The target was the YdaS antitoxin of the YdaST toxin-antitoxin system from Enterobacteriaceae: MTLEDDKKAALKLAGHALYGERWQTELGRELGLSDGRRIRQWLSGDRNIPEGVMKDISRLLAEKKLEIERVIAGFPQIPD

The starting binder was an antibody Fv: VH: EVQLVESGGGLVQPGGSLRLSCAASGYNIGLLPTHWVRQAPGKGLEWVARVDPVRGTTSYNQKFKGRFTLSVDNSKNTAYLQMNSLRAEDTAVYYCARASLRWWGQGTLVTVSS VL: DIQMTQSPSSLSASVGDRVTITCRSSQSLPEWILFGILHWYQQKPGKAPKLLIYTASILMSGVPSRFSGSGSGTDFTLTISSLQPEDFATYFCSQDYNNVWTFGQGTKVEIK

A model of the two together, with the target as the first chain:
């Protein structure tokens, strides 16, 4: 397994976690890409995933984590 | 709104024991990790322990392993820090904090002195 | 354990000044792998720490935009672009790589 293979796996997992089935389009939009072509090139290996993109994905995941934590922290207790 | 209230601090002699409580309100303590962090007077912050109730795991700063035990009672929505064999250097304000040290209580002072 | 060293230990500044505090880790911290790597806290006397910046650069809700964080690898920076009276406090960095939390020794920001 190479570092680039690890980046591709992380890209897919993060994309699905953030956006679900249509994640390529939504992540592309979030990264400022005009369409999903660049993401497909990363997944196929036609281009290496830039470290800046991995940094952006990590930030997006961190922001989502904080949002989910706030929801969990305020989740109502159901009375008996 | 997340609230954490520590209690159980006080004056204790060296070699003694004390149990601190971290009572949670406005949320279920069993859903997110709870930490204990301490601060000696005029000093910096020192992480003590963490429990992750979803994974069922507890982690300790190795400095305190064997003397301090973290536990959770879900029925009381409360975490506890059992501190044994206390020493003068354990004198500190003890905070509980939640998640990745995001929400903090106001602390409880433990003084270990003759 | 990863040690965190802050600089300076204290500083004096006037309202309106730009303030920069640095934090250096004993090991390189991953930039793009996981949440919860390097964080910044503010603590006022007699109060609990308050999380300001999560994972180097994410500003927590309710924190004024004059605060910012940056850095990677071993060198991280907290910046206050225009110091306000309520910003006089002690600031701590922390890291939680590999589920071990360590803090810098703190930087006290005092009124000049």
């Amino acid at each position: 397994m190479t570092l680039e293979d690890d980046k591709k796996a992380a890209l897919k997992l993060a994309g699905h976690a953030l956006y679900g089935e249509r994640w390529q389009t939504e992540l592309g939009r979030e990264l400022g890409l005009s369409d999903g072509r660049r993401i497909r090139q990363w997944l196929s290996g036609d281009r290496n995933i830039p470290e800046g993109v991995m940094k952006d994905i990590s930030r997006l995941l961190a922001e989502k984590k904080l949002e989910i934590e706030r929801v969990i922290a305020g989740f109502p207790q159901i009375p008996d | 709104e997340v609230q954490l209230v520590e209690s159980g601090g006080g004056l204790v002699q060296p070699g003694g024991s004390l149990r601190l409580s971290c009572a949670a309100s406005g949320y279920n303590i069993g859903l997110l990790p709870t930490h204990w962090v301490r601060q000696a007077p005029g000093k910096g912050l020192e992480w003590v322990a963490r429990v992750d109730p979803v994974r069922g795991t507890t982690s300790y700063n190795q400095k305190f392993k064997g003397r301090f035990t973290l536990s959770v009672d879900n029925s009381k929505n409360t975490a506890y820090l059992q501190m044994n064999s206390l020493r003068a250097e354990d004198t500190a304000v003890y905070y509980c904090a939640r998640a990745s040290l995001r929400w903090w209580g106001q602390g409880t002072l433990v003084t270990v002195s003759s | 354990d990863i040690q965190m060293t802050q600089s300076p230990s204290s500083l004096s500044a006037s309202v309106g000044d730009r303030v920069t505090i640095t934090c250096r880790s004993s090991q390189s911290l991953p930039e793009w792998i996981l949440f919860g790597i390097l964080h910044w806290y503010q603590q006022k006397p007699g109060k609990a720490p308050k999380l300001l910046i999560y994972t180097a650069s994410i500003l927590m809700s309710g924190v004024p935009s004059r605060f910012s964080g940056s850095g990677s690898g071993t060198d991280f920076t907290l910046t206050i672009s225009s110091l306000q009276p309520e910003d006089f406090a002690t600031y701590f960095c922390s890291q939680d790589y590999n589920n071990v939390w360590t803090f810098g020794q703190g930087t006290k920001v005092e009124i000049k």

The site lay along a helical stretch of the target, roughly from M54 to A73. The light chain covered its earlier part, around target K55, A62 and L66, and the heavy chain its later part, around target E69, I72 and A73. Residues are numbered sequentially along each chain, without an antibody numbering scheme. All structures and outcomes here were predicted by a model, and none was measured. Each variant was made from, and compared with, the best design up to that point, called the working design.

For heavy-chain A99G/R102E, the predicted outcome was a large loss. In CDR-H3, R102 had formed a salt bridge with target E69, rested against target L66 and hydrogen-bonded to its backbone, while A99 had grazed E69. The variant could not be placed reliably on the target, so its contacts offered no explanation. Glycine can loosen a loop and glutamate reverses the charge, but neither could be singled out.

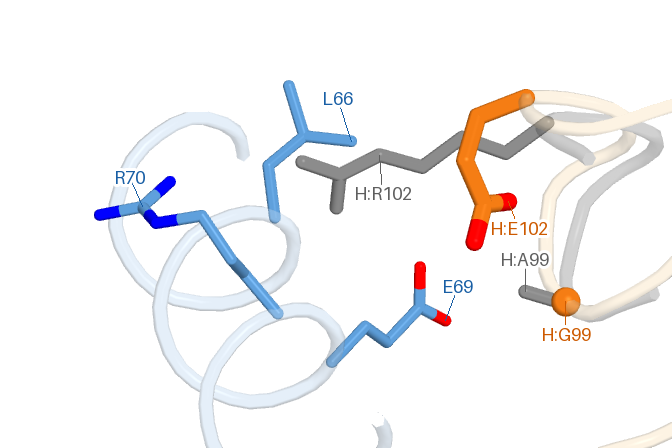
Heavy-chain R102E and A99G near target L66, E69 and R70, with old side chains in gray, new ones in orange and target residues in blue. Each close-up shows one of several predicted models, with close polar atoms joined by dashes; the text counts only contacts that most of the models share.

Heavy-chain G26I with light-chain G36M was predicted to be highly beneficial, and became the working design. In CDR-L1, M36 lay against target S58, where glycine had made no lasting contact. Nearby, light-chain W32 gained target A10, and light-chain F35 traded target L61 for K55. Heavy-chain I26, like the glycine before it, only skimmed the edge of the site. The methionine plausibly filled empty space, although both mutations arrived together.

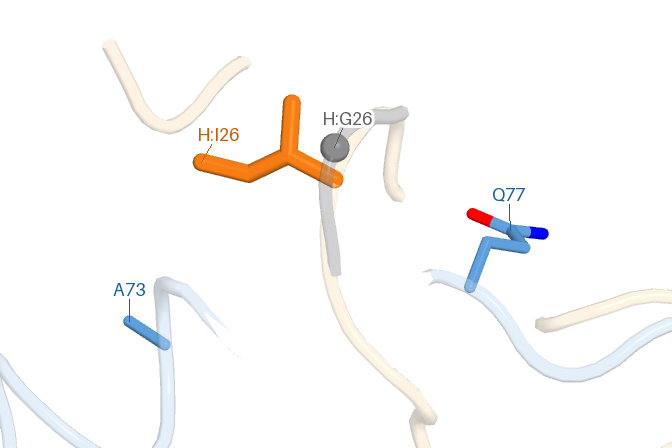
Heavy-chain G26I beside target A73 and Q77.

The predicted effect of heavy-chain S100T with light-chain M60A was a reduction in binding. Threonine kept the serine's hydrogen bond to target K65, but alanine in CDR-L2 lost the methionine's contact with target L66. Uncovering that leucine was the more visible cost, though the threonine's extra methyl group may also have mattered.

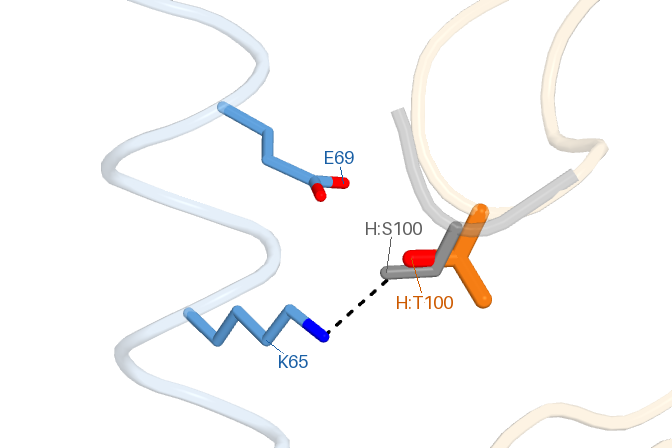
Heavy-chain S100T beside target K65 and E69.

Light-chain F35M/Y54V gave a predicted gain and was carried forward. The flexible M35 kept the phenylalanine's contact with target K55 and added S58. At framework position 54, valine still touched target L66 but gave up the tyrosine's contact with A62 and its hydrogen bond to K65. A better fit in CDR-L1 may have outweighed those losses, or the hydrogen bond may have been worth little.

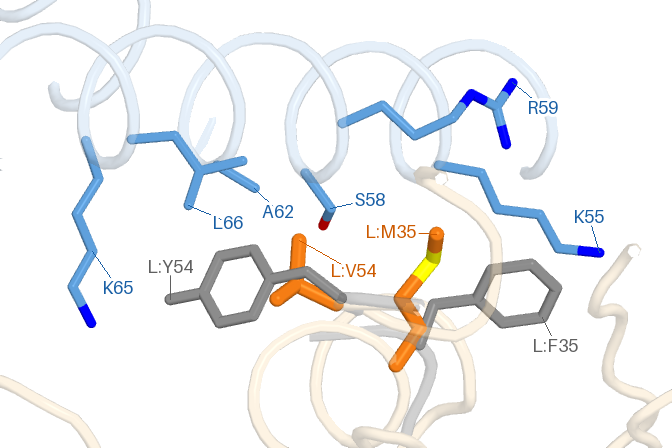
Light-chain Y54V and F35M with target K55, S58, R59, A62, K65 and L66.

The computed verdict on heavy-chain L31D with light-chain T55Y was strongly detrimental. L31, in CDR-H1, had nestled against target I72 and F75, which aspartate hardly reached. Y55, in CDR-L2, kept the threonine's contact with target A62 and added a hydrogen bond to K65, yet neighboring light-chain I58 lost target R59. A charge beside hydrophobic residues and a bulky ring in a close-fitting spot were both plausible causes.

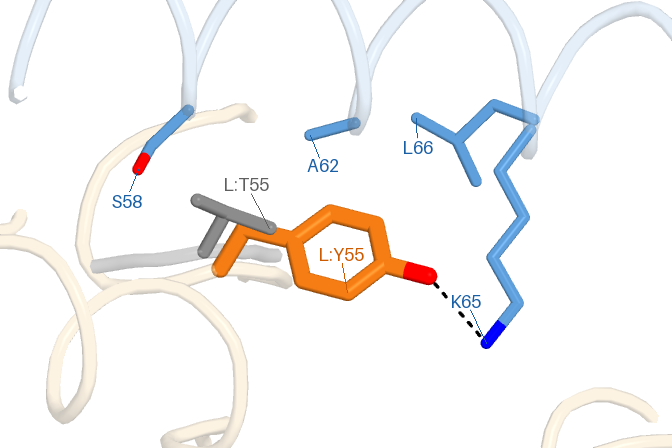
Light-chain T55Y with target S58, A62, K65 and L66.

Light-chain E31Q/S57Q had a neutral predicted effect, and the working design stayed as it was. Glutamine at 31 still lay against target K55 but could not form the glutamate's salt bridge. Position 57 had no stable contact with either side chain. The salt bridge therefore seemed dispensable, as charge pairs exposed to water often are.

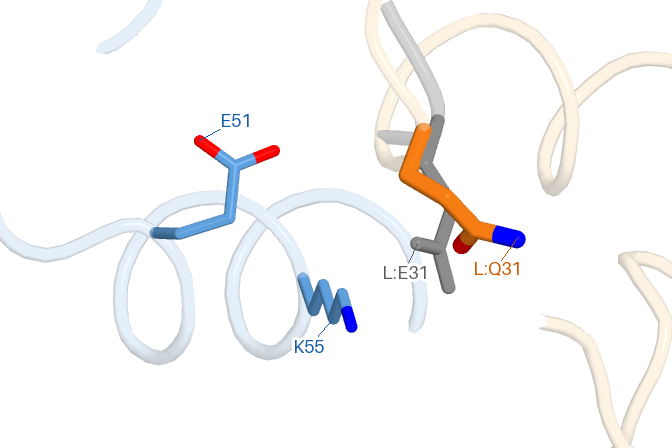
Light-chain E31Q beside target E51 and K55.

With heavy-chain L32E/R98K, the model predicted a large loss. L32 had covered target I72 and A73, whereas glutamate retained only I72. R98 had touched target A73 and hydrogen-bonded to its backbone, and lysine did neither despite carrying the same charge. Both mutations loosened the hold on A73, and the glutamate also put a charge against a nonpolar patch, so either could have contributed.

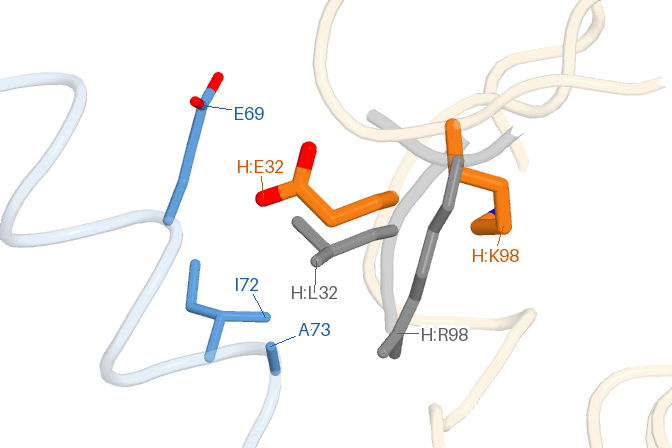
Heavy-chain L32E and R98K with target E69, I72 and A73.

Heavy-chain L31V/A99V came out as strongly detrimental in the prediction. Valine at 31, though hydrophobic, was shorter than leucine and lost target I72 and F75. V99 pressed more closely on target E69 than alanine had, while heavy-chain L32 and R98 lost interactions with target A73. Both replacements of A99 had now accompanied large losses, hinting that alanine suited the loop, but neither was tested alone.

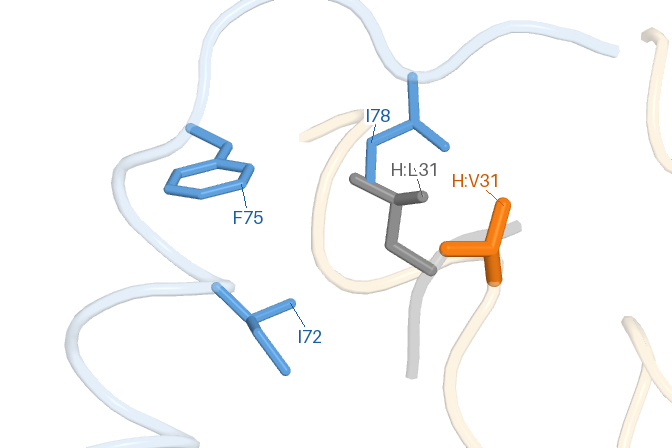
Heavy-chain L31V with target I72, F75 and I78.

Light-chain E31D/T55Y brought a sharp reduction in predicted binding. The shorter aspartate lost target K55 altogether, and light-chain W32 lost the target K7 and A10 contacts it had by then. Y55 again hydrogen-bonded to target K65, and light-chain L34 moved onto target L61 and A62, suggesting a displaced CDR-L1. Tyrosine at 55 had now appeared in two large losses with different partners, which made its bulk a likely liability.

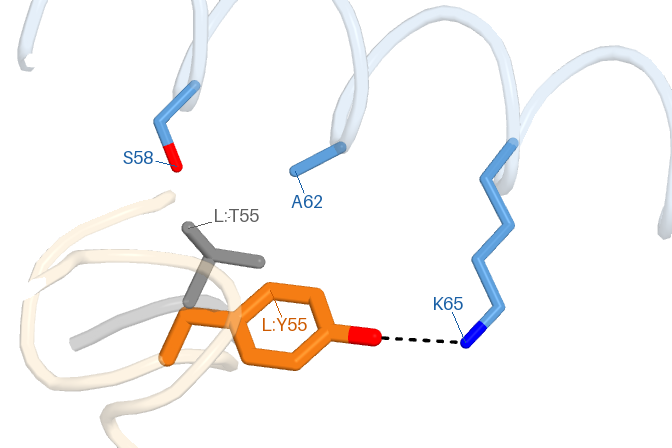
Light-chain T55Y with target S58, A62 and K65.

The predicted outcome for light-chain V54F/T55A was a gain, and this pair entered the working design. Valine had reached only target L66, whereas phenylalanine spread across A62, K65 and L66. Alanine at 55 touched A62 more lightly than threonine had. A flat ring suits a surface made of alanine, leucine and the hydrocarbon stem of lysine, and the smaller neighbor may have let it settle there.

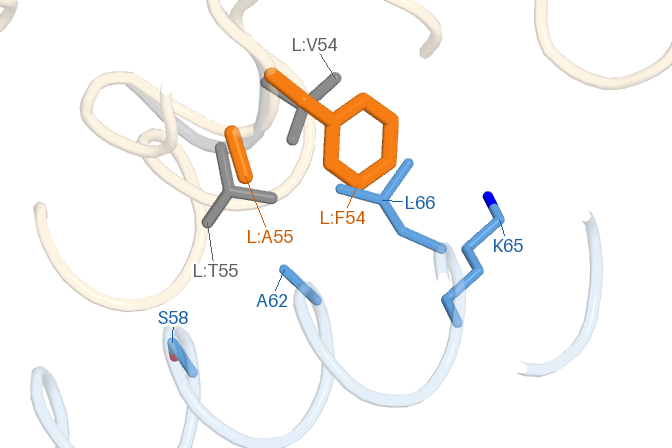
Light-chain V54F and T55A with target S58, A62, K65 and L66.

Light-chain F54Y/I58L was predicted to be inconsequential and was not kept. Tyrosine held target A62 and L66 and met K65 through a hydrogen bond in place of the nonpolar contact. Leucine at 58 touched the same target residues as isoleucine, namely R59, A62 and E63. Both positions apparently accepted a close chemical relative.

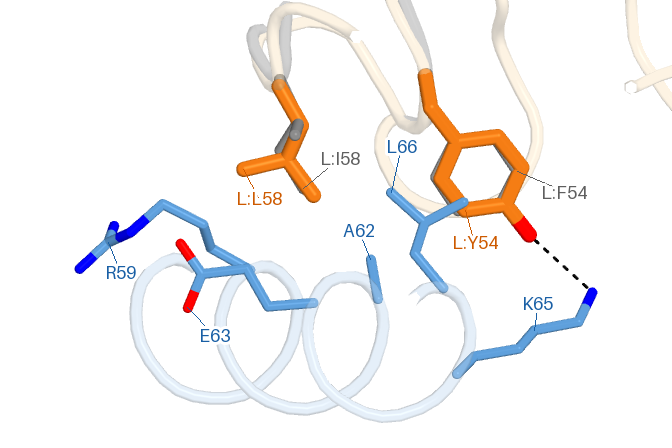
Light-chain I58L and F54Y with target R59, A62, E63, K65 and L66.

Light-chain M36G/A55T, which restored two starting residues, greatly reduced predicted binding. Glycine gave up the methionine's contact with target S58, and threonine sat more firmly against target A62 than alanine had. The result supported a long side chain at 36, a small one at 55, or both, without dividing the effect between them.

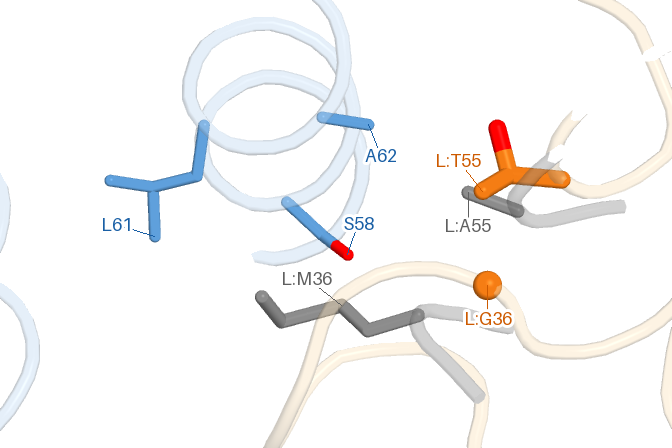
Light-chain M36G and A55T with target S58, L61 and A62.

For heavy-chain L31F/S100P, the prediction was a loss. Despite its size, phenylalanine did not keep the leucine's contacts with target I72 and F75. Proline could not make the serine's hydrogen bond to target K65, and nearby heavy-chain R102 lost its bond to the backbone of target L66. Charged, smaller and larger replacements for L31 had all lost their grip, suggesting that leucine's shape mattered along with its hydrophobicity.

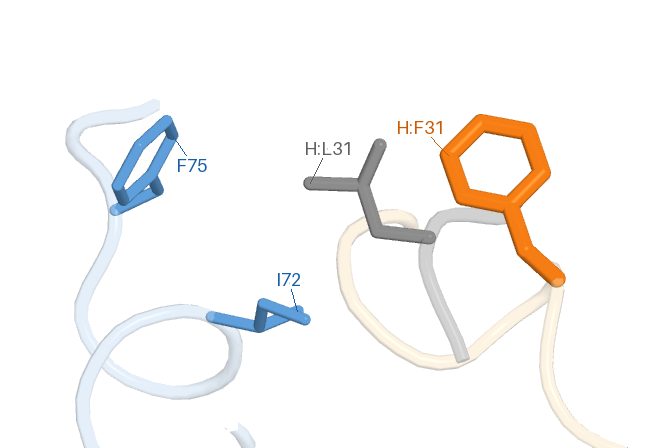
Heavy-chain L31F beside target I72 and F75.

Heavy-chain R102D with light-chain F54Y made no appreciable difference in the model and was set aside. Aspartate lost the arginine's interactions with target L66 and E69, including the salt bridge. Heavy-chain S100 switched its hydrogen bond from target K65 to E69, while Y54 bonded to K65. This rearrangement may have compensated. An acid at 102 was thus tolerable here, which cast more suspicion on A99G in the first variant.

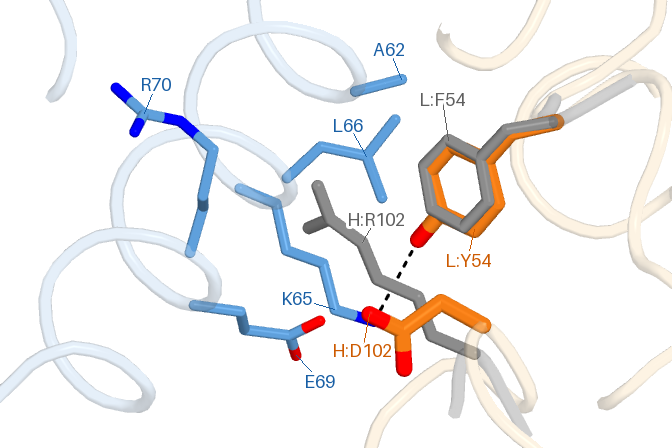
Light-chain F54Y and heavy-chain R102D with target A62, K65, L66, E69 and R70.

The computed effect of heavy-chain I26G with light-chain F54Y was neutral, leaving the working design unchanged. I26 had merely brushed target F75, P76 and Q77, and glycine still brushed Q77. Y54 behaved as before, hydrogen-bonding to target K65. Since removing the isoleucine seemed to cost little, the earlier large gain probably owed more to light-chain G36M than to heavy-chain G26I.

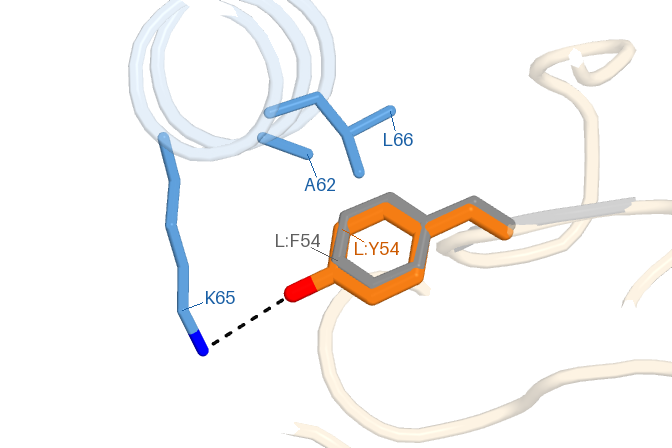
Light-chain F54Y with target A62, K65 and L66.

Heavy-chain S100L with light-chain S61E led to a predicted loss. Leucine lay against target K65 and E69 without the serine's hydrogen bond, and heavy-chain R102 and W103 lost contacts with target L66 and E69, respectively. The new glutamate only grazed target R70, from a position that had been out of contact. All three replacements for S100 had accompanied losses, consistent with a preference for a small polar residue between the two target charges.

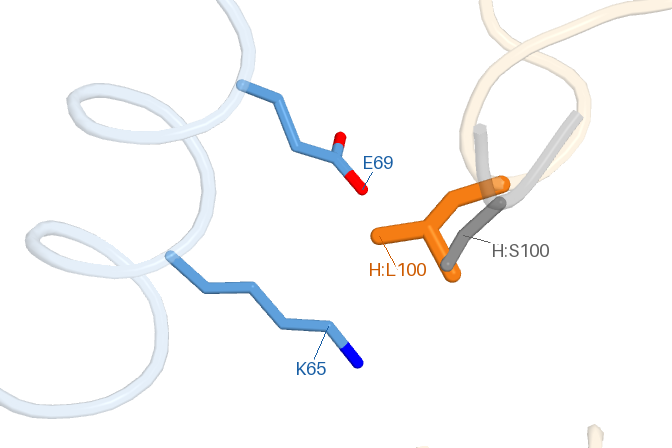
Heavy-chain S100L beside target K65 and E69.

The model judged heavy-chain R102Y with light-chain I58Y to be detrimental. Y102 made no lasting contact, but D102 had not either, in a neutral variant. At 58, tyrosine left target R59 and A62, kept E63 and reached toward L66, while light-chain F54 lost target K65. The larger ring may therefore have disturbed a surface that isoleucine and leucine both fitted.

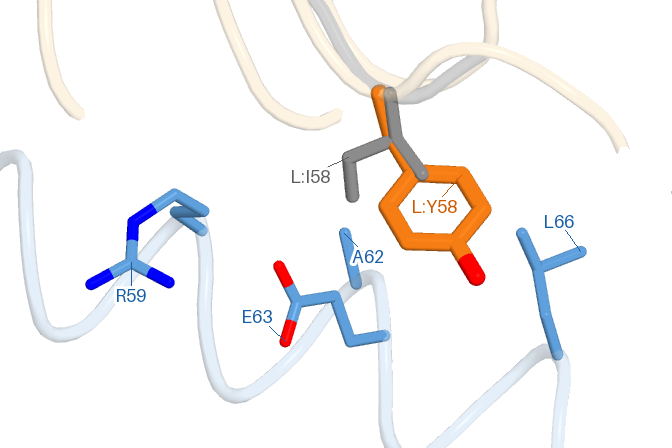
Light-chain I58Y with target R59, A62, E63 and L66.

The best design overall carried heavy-chain G26I and light-chain F35M/G36M/Y54F/T55A. It was predicted to bind far better than the start, with a confidently modelled interface: VH: EVQLVESGGGLVQPGGSLRLSCAASIYNIGLLPTHWVRQAPGKGLEWVARVDPVRGTTSYNQKFKGRFTLSVDNSKNTAYLQMNSLRAEDTAVYYCARASLRWWGQGTLVTVSS VL: DIQMTQSPSSLSASVGDRVTITCRSSQSLPEWILMMILHWYQQKPGKAPKLLIFAASILMSGVPSRFSGSGSGTDFTLTISSLQPEDFATYFCSQDYNNVWTFGQGTKVEIK

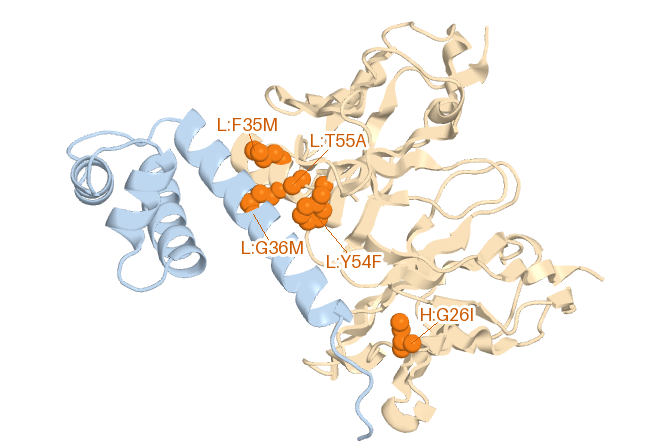
The final complex, with the target in pale blue, the binder in pale orange and side chains that differ from the start as orange spheres.

Taken together, the predictions favored closely fitted, mostly nonpolar side chains along the target helix. In the light chain, that meant methionines at 35 and 36 against target S58, beside W32, which spanned target K7, A10, M54 and K55. Around target A62 and L66, they favored light-chain phenylalanine or tyrosine at 54, a small residue at 55, isoleucine or leucine at 58, and methionine at 60. In the heavy chain, they favored leucines at 31 and 32 over target I72, A73 and F75, with R98, A99 and S100 retained. Heavy-chain W103 covered target E69, R70 and A73 but was never varied.

The salt bridges to target K55 and E69 each appeared replaceable, and heavy-chain position 26 seemed to matter little. The predictions argued against acidic residues at heavy-chain 31 and 32, tyrosine at light-chain 55 or 58, and shrinking light-chain 36 or 60. Because every variant combined two mutations, these preferences remained inferences, firmest where a pattern recurred with different partners.